# A nanobody against the protein component of ribonuclease P

An exposed strand offers a binder backbone hydrogen bonds, but the side chains around it must also be accommodated. On the ribonuclease P protein component from Coprothermobacter, that meant fitting a nanobody to a strand, a helix with both acidic and nonpolar residues, and a C-terminal tail. All structures and outcomes here were computed, and none was tested by experiment.

Target sequence: MRRSLRLQGKKNFSRVYKEGSVVRSDYVVVYFLPASEQRVAVVVSKRFGNAVRRNRIRRLLLEAWQENHDHLPSGYYIILPRSSLLSVEENVWRSKVKELFHEWQWASGKNSPHCSAVL

Starting nanobody, numbered sequentially along the chain: EVQLVESGGGLVQPGGSLRLSCAASGFTVSDYAIAWFRQAPGKEREGVSGIKISDNIEYYADSVKGRFTISSDNAKNTVYLQMNSLRPEDTAVYYCARGGERGRFYFSEELMAYWGKGTLVTVSS

Co-folded model of the target and the binder:
Amino acid sequence: MRRSLRLQGKKNFSRVYKEGSVVRSDYVVVYFLPASEQRVAVVVSKRFGNAVRRNRIRRLLLEAWQENHDHLPSGYYIILPRSSLLSVEENVWRSKVKELFHEWQWASGKNSPHCSAVL
Amino acid sequence: EVQLVESGGGLVQPGGSLRLSCAASGFTVSDYAIAWFRQAPGKEREGVSGIKISDNIEYYADSVKGRFTISSDNAKNTVYLQMNSLRPEDTAVYYCARGGERGRFYFSEELMAYWGKGTLVTVSS
């Protein structure tokens, strides 16, 4: 992951949670706020295990996003794993998350009359 | 022959609830993105919520997240929008729409190929 793509700052996280739209899927929830920059963060709570386990989940979710970022809309992404991720093998949830971002398409910009839908 | 028929609109007090239905015919709801849009008087139509049933993906706009829930009944080929904690600014005609391409979960208005006629929701004290 290039460090220039990381979402940073408490104010930015708060903005995305408060003002962003949300996509819920089987294994992740994704908050998205349109912006001119493209930035990502993964937030993994302590319920997902020890630091080694959480860091692995974080890294794999970032990789799934990054593999698709060239065609994802510009803006701020916060990715949170859901508890259901712990109920399946790693390959199962990785494949589904990559599919989510691969199928994610967005025609709307900030100056467009399009709906605020996130895909 | 694709048709989408909205129902369940009406007059409700602020803080109240309504459930909208979108009955589909001519296609299987699980194969396409289905989304709710709304248009208030004098305003542009805006996206509210969307679902891609086969992928278990749900979308919610910032103005409705935490208050509205989208769902489906595949046996009835119907999508629902449960609207809780309604506010006067939720007053609008609500439209159900289907995406043009099978398998896509794109909820942008410009990519919707089929539209229902709408159902009016009025939230007034």

In the starting model, binder Glu58 and Tyr60 paired their backbones with target Arg24 and Val22, while binder Lys65 hydrogen-bonded to the backbone of target Tyr17, Lys18 and Gly20. The nanobody's CDR2 loop spanned strand and helix, and CDR3 reached the helix and tail. Each design was made from, and compared with, the best so far, called the baseline. All mutations were in the binder.

## CDR3 at the helix and CDR2 at the strand

Tyr59Leu with Phe105Tyr appeared highly detrimental to predicted binding. In the baseline, binder Tyr59 lay against target Ser21 and Val23, and binder Phe105 against target Leu100, Glu103 and Trp104. The variant could not be placed reliably. Removing one ring or adding a hydroxyl to the other may have spoiled the packing.

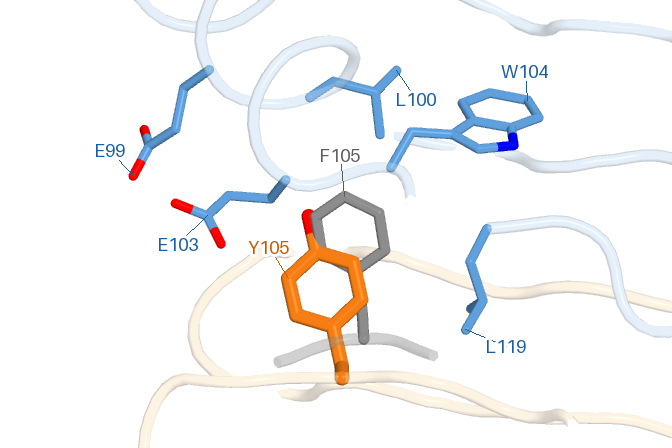
Phe105Tyr on the baseline pose, with the old side chain gray, the new one orange and target residues, including Leu100, Glu103 and Trp104, blue. Only one of the repeated predictions is pictured each time, with dashes for its possible hydrogen bonds; only those that persist from model to model count as bonds in the text.

Predicted affinity for the Tyr59Lys and Phe105Arg variant fell sharply, and no dependable pose emerged. The same two rings had become flexible cations, probably poor partners for target Val23 and Leu100 despite the acidic residues nearby.

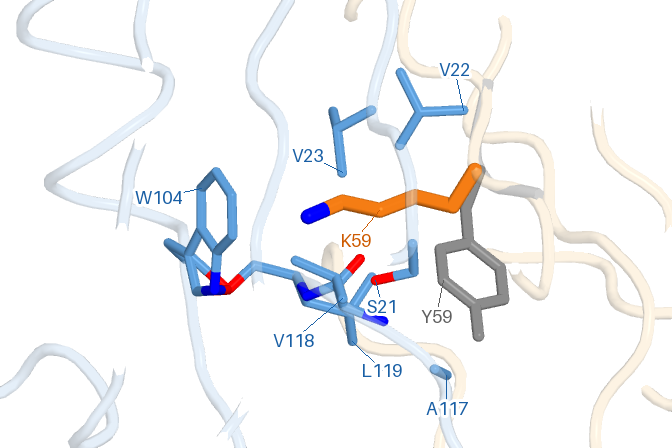
Tyr59Lys overlaid on the baseline pose beside target Ser21, Val22 and Val23.

Phe105Tyr with Glu109Leu, modelled against the target, showed a large loss in affinity. Binder Glu109 had made no lasting contact, and the variant's placement was uncertain. Suspicion again fell on a hydroxyl near target Leu100, although Phe105Tyr was never tested alone.

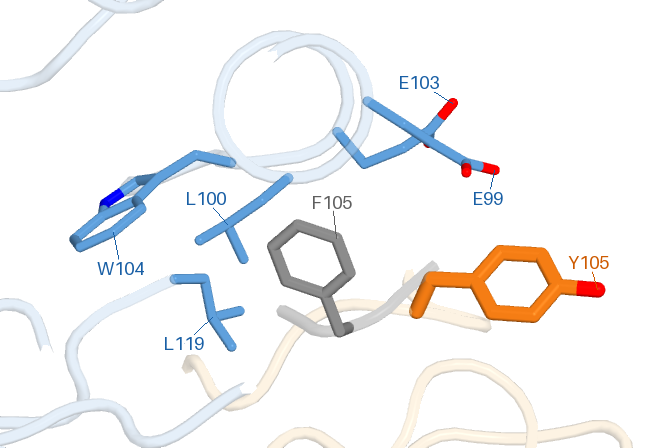
Phe105Tyr overlaid on the baseline pose near target Leu100, Glu103 and Trp104.

The model indicated that Gly103Asp with Phe107Met greatly weakened the interface, leaving no trustworthy pose. Neither CDR3 residue had touched the target consistently, so contacts did not explain the loss. Aspartate may have restricted the loop or brought charge too near the acidic helix.

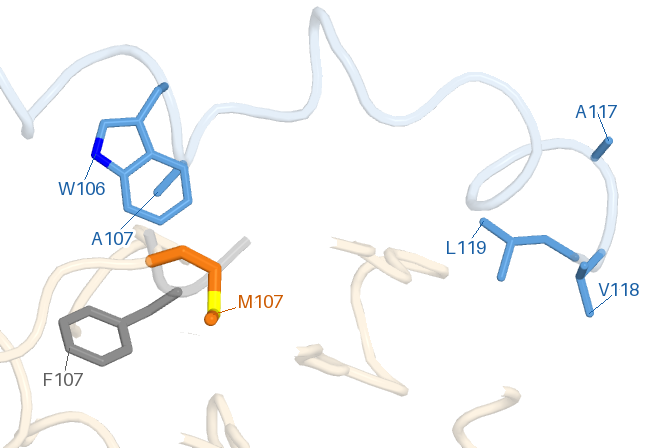
Phe107Met with target Trp106, Ala107 and Ala117 to Leu119.

Here Gly103Ala with Phe105Trp lowered predicted binding. The pose shifted, but tryptophan kept the old ring's partners, target Leu100, Glu103 and Trp104, and alanine made no regular contact. The contacts gave no clear cause, though extra bulk or a stiffer loop could have been responsible.

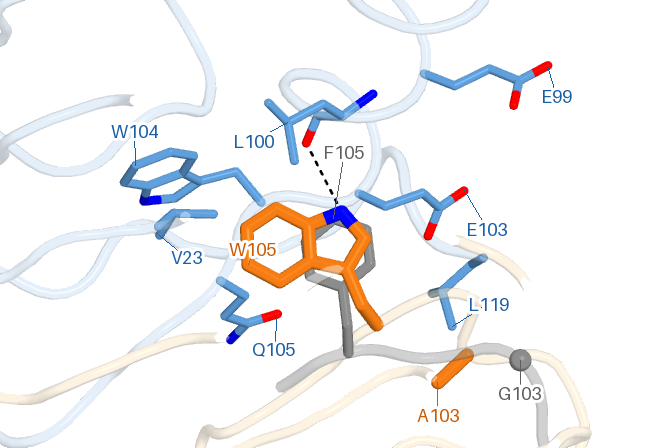
Phe105Trp and Gly103Ala with target Leu100, Glu103 and Trp104.

Asn56Gly with Ser108Ala appeared strongly detrimental in the prediction, which found no settled arrangement. Binder Asn56 in CDR2 had hydrogen-bonded to target Asp26 and packed against it, whereas binder Ser108 in CDR3 only grazed target Ala107 and His114. Losing the amide seemed the likelier cause.

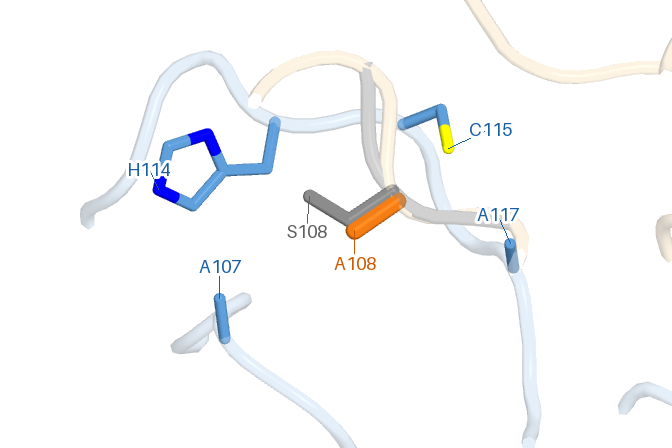
Ser108Ala on the baseline pose near target Ala107 and His114.

## CDR3 between the helix and the tail

Predicted affinity for the Phe107Ile and Ser108Thr variant went up, and it became the baseline. Where phenylalanine had lacked a steady partner, isoleucine packed against target Leu119, which threonine also brushed. The pose moved: binder Arg104 met target Trp106, binder Phe105 lost its earlier packing, and binder Asp55 approached the like-charged target Glu103. A branched aliphatic side chain plausibly suited the nonpolar end of the tail, but neither mutation could be credited alone.

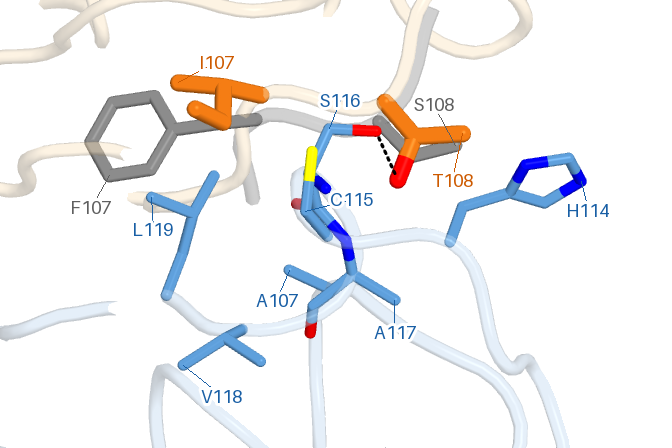
Phe107Ile and Ser108Thr with target Ala107 and His114 to Leu119.

Tyr106Phe with Leu111Lys, assessed against the target, gave a gain in predicted affinity and was carried forward. Both old side chains had rested on target Ala107. Afterwards, phenylalanine packed against target Gln105 and lysine lightly touched it. In the shifted pose, binder Tyr59 and Ile107 replaced binder Arg104 against target Trp106, perhaps giving its indole a better nonpolar cover.

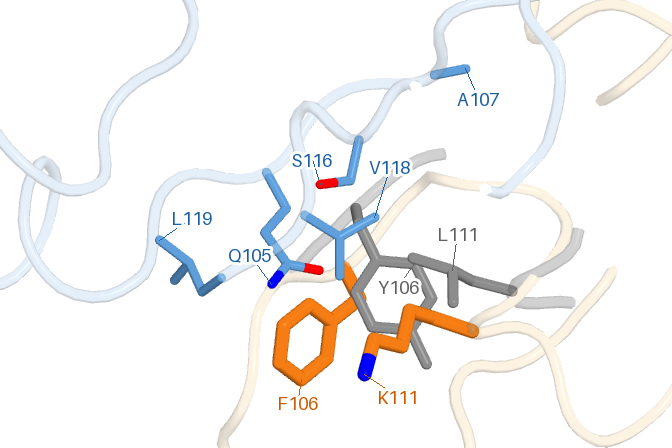
Tyr106Phe and Leu111Lys with target Gln105, Ala107 and Leu119.

## Polar contacts and neighboring rings

According to the model, Asn56Arg with Arg104Gln severely weakened the interface, and the complex was poorly defined. Binder Arg104 had only skimmed target Glu103, while binder Asn56 had hydrogen-bonded to target Asp26. Arginine complemented that aspartate in charge but may have been too long for the space.

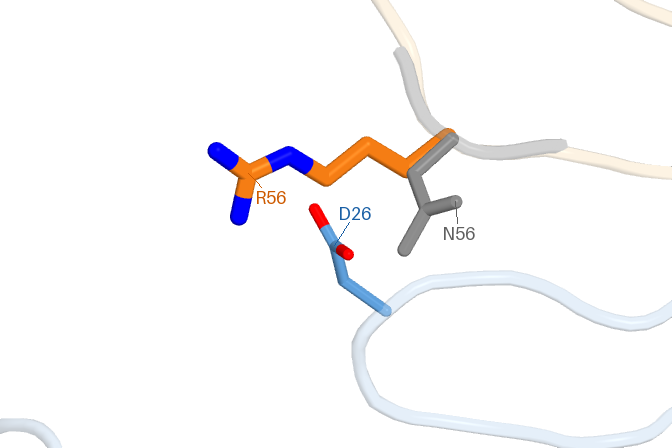
Asn56Arg superimposed on the baseline pose beside target Asp26.

Here Glu58Arg with Tyr59Gln lowered predicted binding steeply, with no reliable placement. Binder Glu58 had bonded to target Arg24 through the backbone, which arginine could also do, though at the risk of charge repulsion. Glutamine removed the ring that had contacted target Ser21, Val23 and Trp106. Either change could have unsettled the strand pairing.

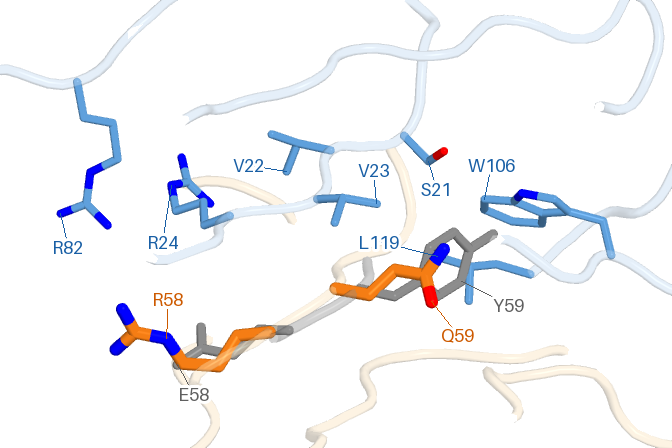
Glu58Arg and Tyr59Gln with target Ser21 to Arg24 and Trp106.

Phe105Gly with Lys111Gly appeared detrimental to modelled binding. The ring's faint contacts with target Glu103 and Gln105 disappeared, as did the lysine's with Gln105. The shifted pose gained a salt bridge between binder Lys52 and target Glu103, but two glycines may have left CDR3 too flexible to profit from it.

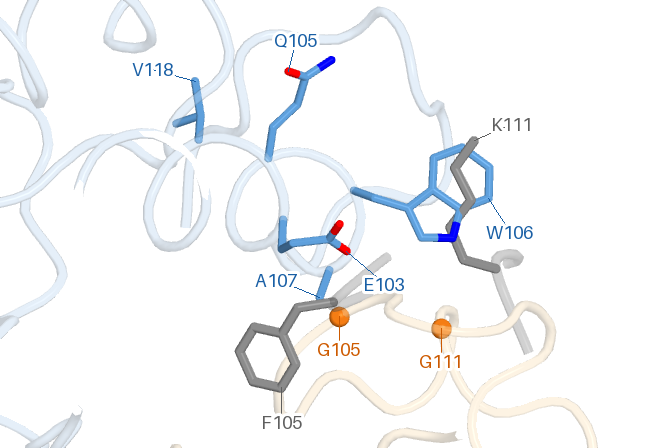
Phe105Gly and Lys111Gly with target Glu103, Gln105 and Trp106.

Predicted affinity for the Asn56Gln and Ile107Tyr variant stayed about the same, so the baseline was kept. Glutamine still lay against target Asp26 but lost the hydrogen bond. Tyrosine traded isoleucine's contact with target Trp106 for a hydrogen bond to target Trp104 and packing against target Ala107. As the pose moved, binder Tyr59 left target Trp106 and binder Phe106 left target Gln105. Gains and losses may have cancelled.

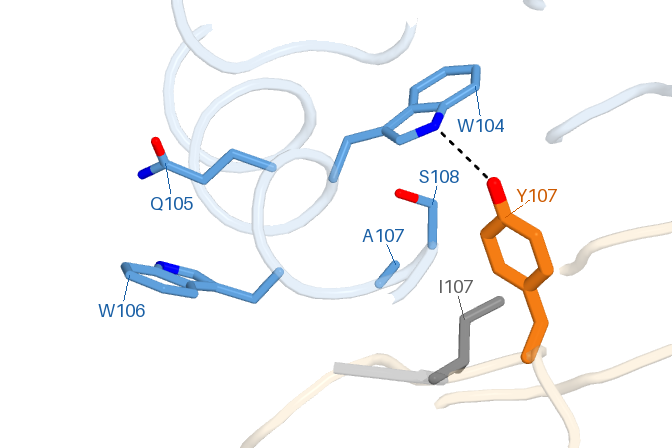
Ile107Tyr with target Trp104 to Ser108.

## The acidic residues facing CDR2

Asp55Asn with Gly99Ala, modelled against the target, gained affinity and became the baseline. Binder Asp55 had sat close to target Glu99, one negative charge against another. Asparagine, similar in size but neutral, hydrogen-bonded to it instead, and binder Lys52 formed a salt bridge with target Glu103. The accompanying shift cost binder Tyr59, Phe106 and Ile107 their respective contacts with target Val23, Gln105 and Trp106. Relief of repulsion was the simplest explanation. Binder position 99 had no stable contact before or after, although alanine could have helped by shaping CDR3.

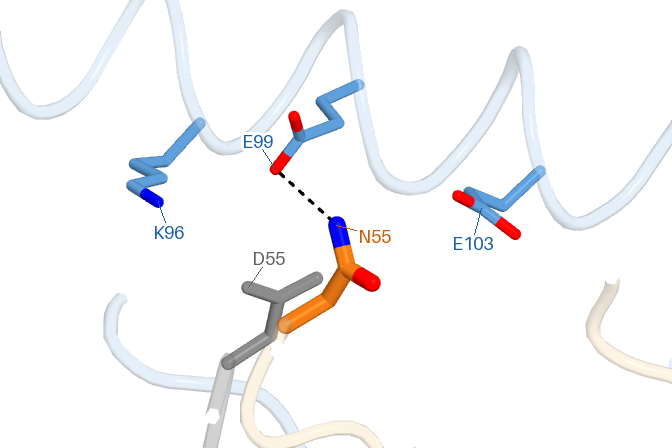
Asp55Asn with target Lys96, Glu99 and Glu103.

The model suggested that Asn56Asp with Ile107Thr weakened the interface. The first mutation replaced a hydrogen bond to target Asp26 with adjacent like charges. The smaller, more polar threonine lost isoleucine's packing against target Ala117 and Val118. Both changes plausibly contributed.

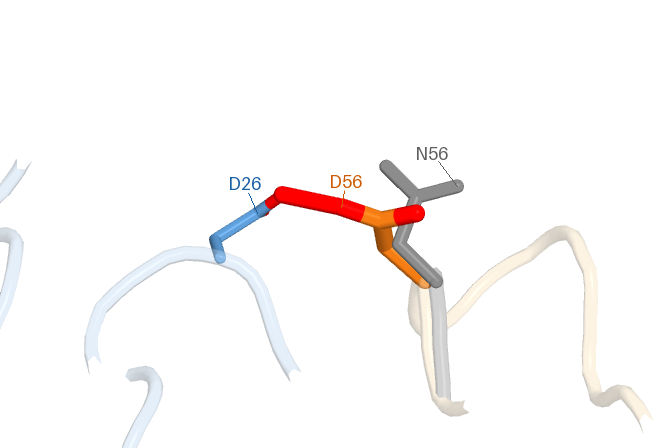
Asn56Asp beside target Asp26.

## Side-chain shape across strand, helix and tail

Here Tyr59Ile with Glu110Asp lowered expected binding. Tyrosine had lain against target Ser21 and Ala117, whereas isoleucine met target Val23 and Val118. Binder position 110, previously without a regular partner, just reached target Gly109 and Asn111. The new aliphatic contacts may have been a poor substitute for a flat ring.

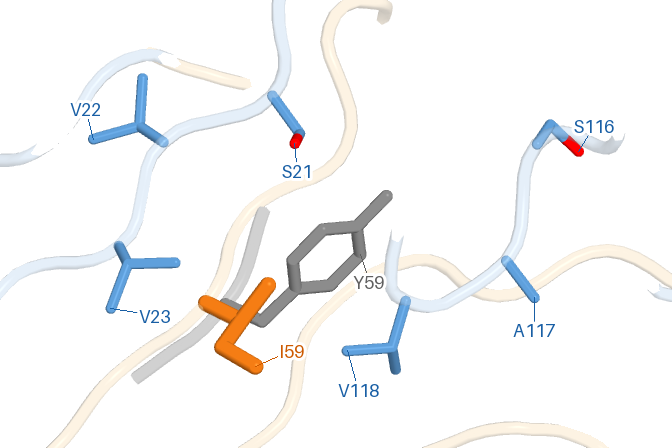
Tyr59Ile with target Ser21, Val23, Ala117 and Val118.

Asn56Asp with Tyr59Trp appeared severely detrimental to predicted binding. Aspartate again faced target Asp26 without the hydrogen bond. Tryptophan hydrogen-bonded to target Ser21 and packed against it and Val23, but the contact with target Ala117 was gone, as was the salt bridge from binder Lys52 to target Glu103. The loss exceeded that of the earlier Asn56Asp design, suggesting that the larger ring carried its own cost.

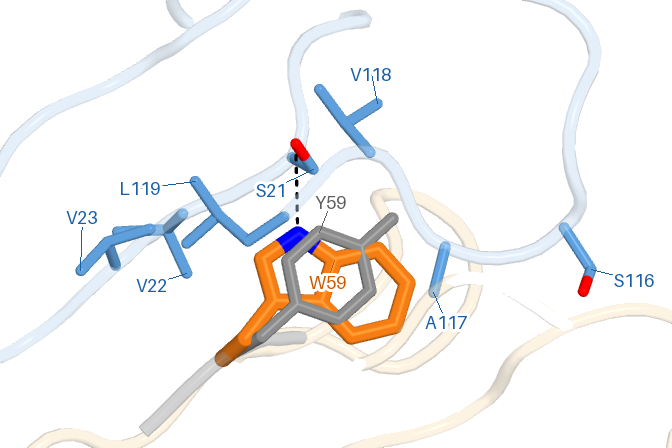
Tyr59Trp with target Ser21, Val23 and Ala117.

Predicted affinity for the Phe105Ile and Phe106Arg variant went down. Binder position 105 exchanged target Ala107 and Leu119 for Glu103, while position 106 kept target Ala107 and added Trp106. The two phenyl rings probably suited this nonpolar patch better than a smaller side chain and a charged one.

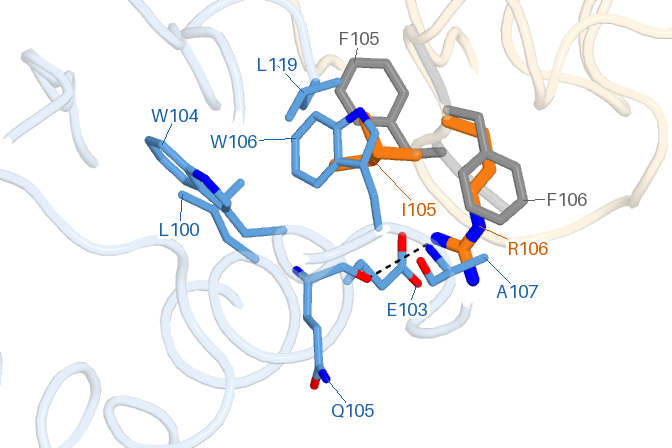
Phe105Ile and Phe106Arg with target Glu103, Trp106, Ala107 and Leu119.

Ile57Leu with Arg104Asn, evaluated against the target, showed a large loss in computed affinity and no credible pose. Binder Ile57 had rested on target Leu100, and binder Arg104 on target Trp106. Altered branching may have disturbed the first contact, or asparagine may have been too short for the second.

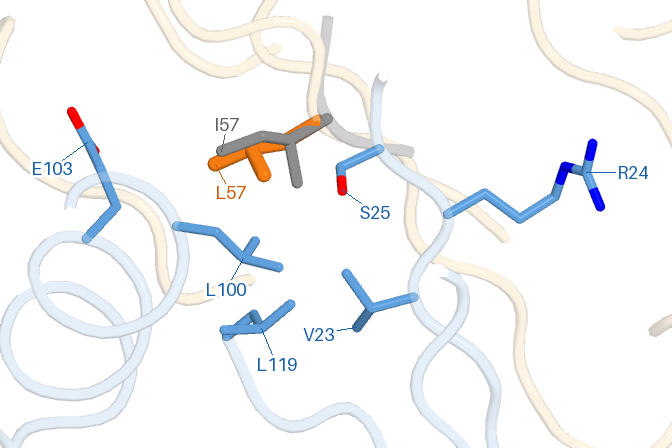
Ile57Leu on the baseline pose near target Val23, Leu100 and Glu103.

## The interface as a whole

The best design carried Asp55Asn, Gly99Ala, Tyr106Phe, Phe107Ile, Ser108Thr and Leu111Lys. It was predicted to bind far better than the starting nanobody, and its interface was modelled with confidence.

Final sequence: EVQLVESGGGLVQPGGSLRLSCAASGFTVSDYAIAWFRQAPGKEREGVSGIKISNNIEYYADSVKGRFTISSDNAKNTVYLQMNSLRPEDTAVYYCARAGERGRFFITEEKMAYWGKGTLVTVSS

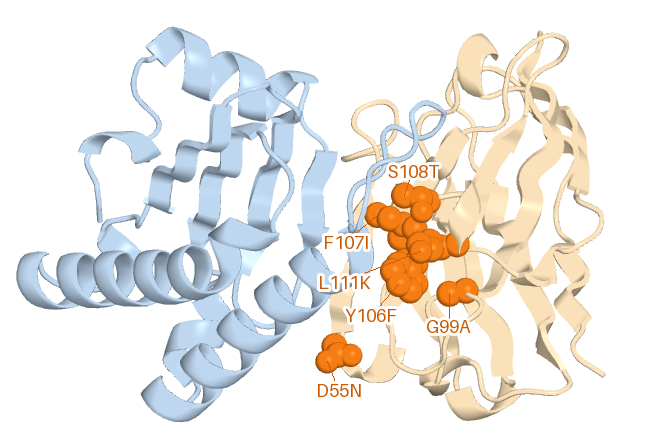
The final complex, with the target pale blue, the binder pale orange and side chains that differ from the start as orange spheres.

The predictions favored a binder that kept the backbone pairing of its Glu58 and Tyr60 with the target strand, supported by its Lys65. Facing the acidic residues, they favored neutral amides at binder positions 55 and 56, for target Glu99 and Asp26, and lysine at 52, for target Glu103. The preferred packing placed binder Ile57 on target Leu100 and binder Tyr59 between strand and tail. In CDR3, Arg104 lay against target Trp106, while the nonpolar Phe105, Phe106 and Ile107 covered target Ala107 and Ala117 to Leu119. One design tolerated glutamine at binder position 56 together with tyrosine at 107.

The predictions argued against carboxylates at binder positions 55 and 56, added glycines in CDR3, and the tested replacements of binder Tyr59 and Phe105. Because the mutations always came in pairs, each preference for a single position remained an inference.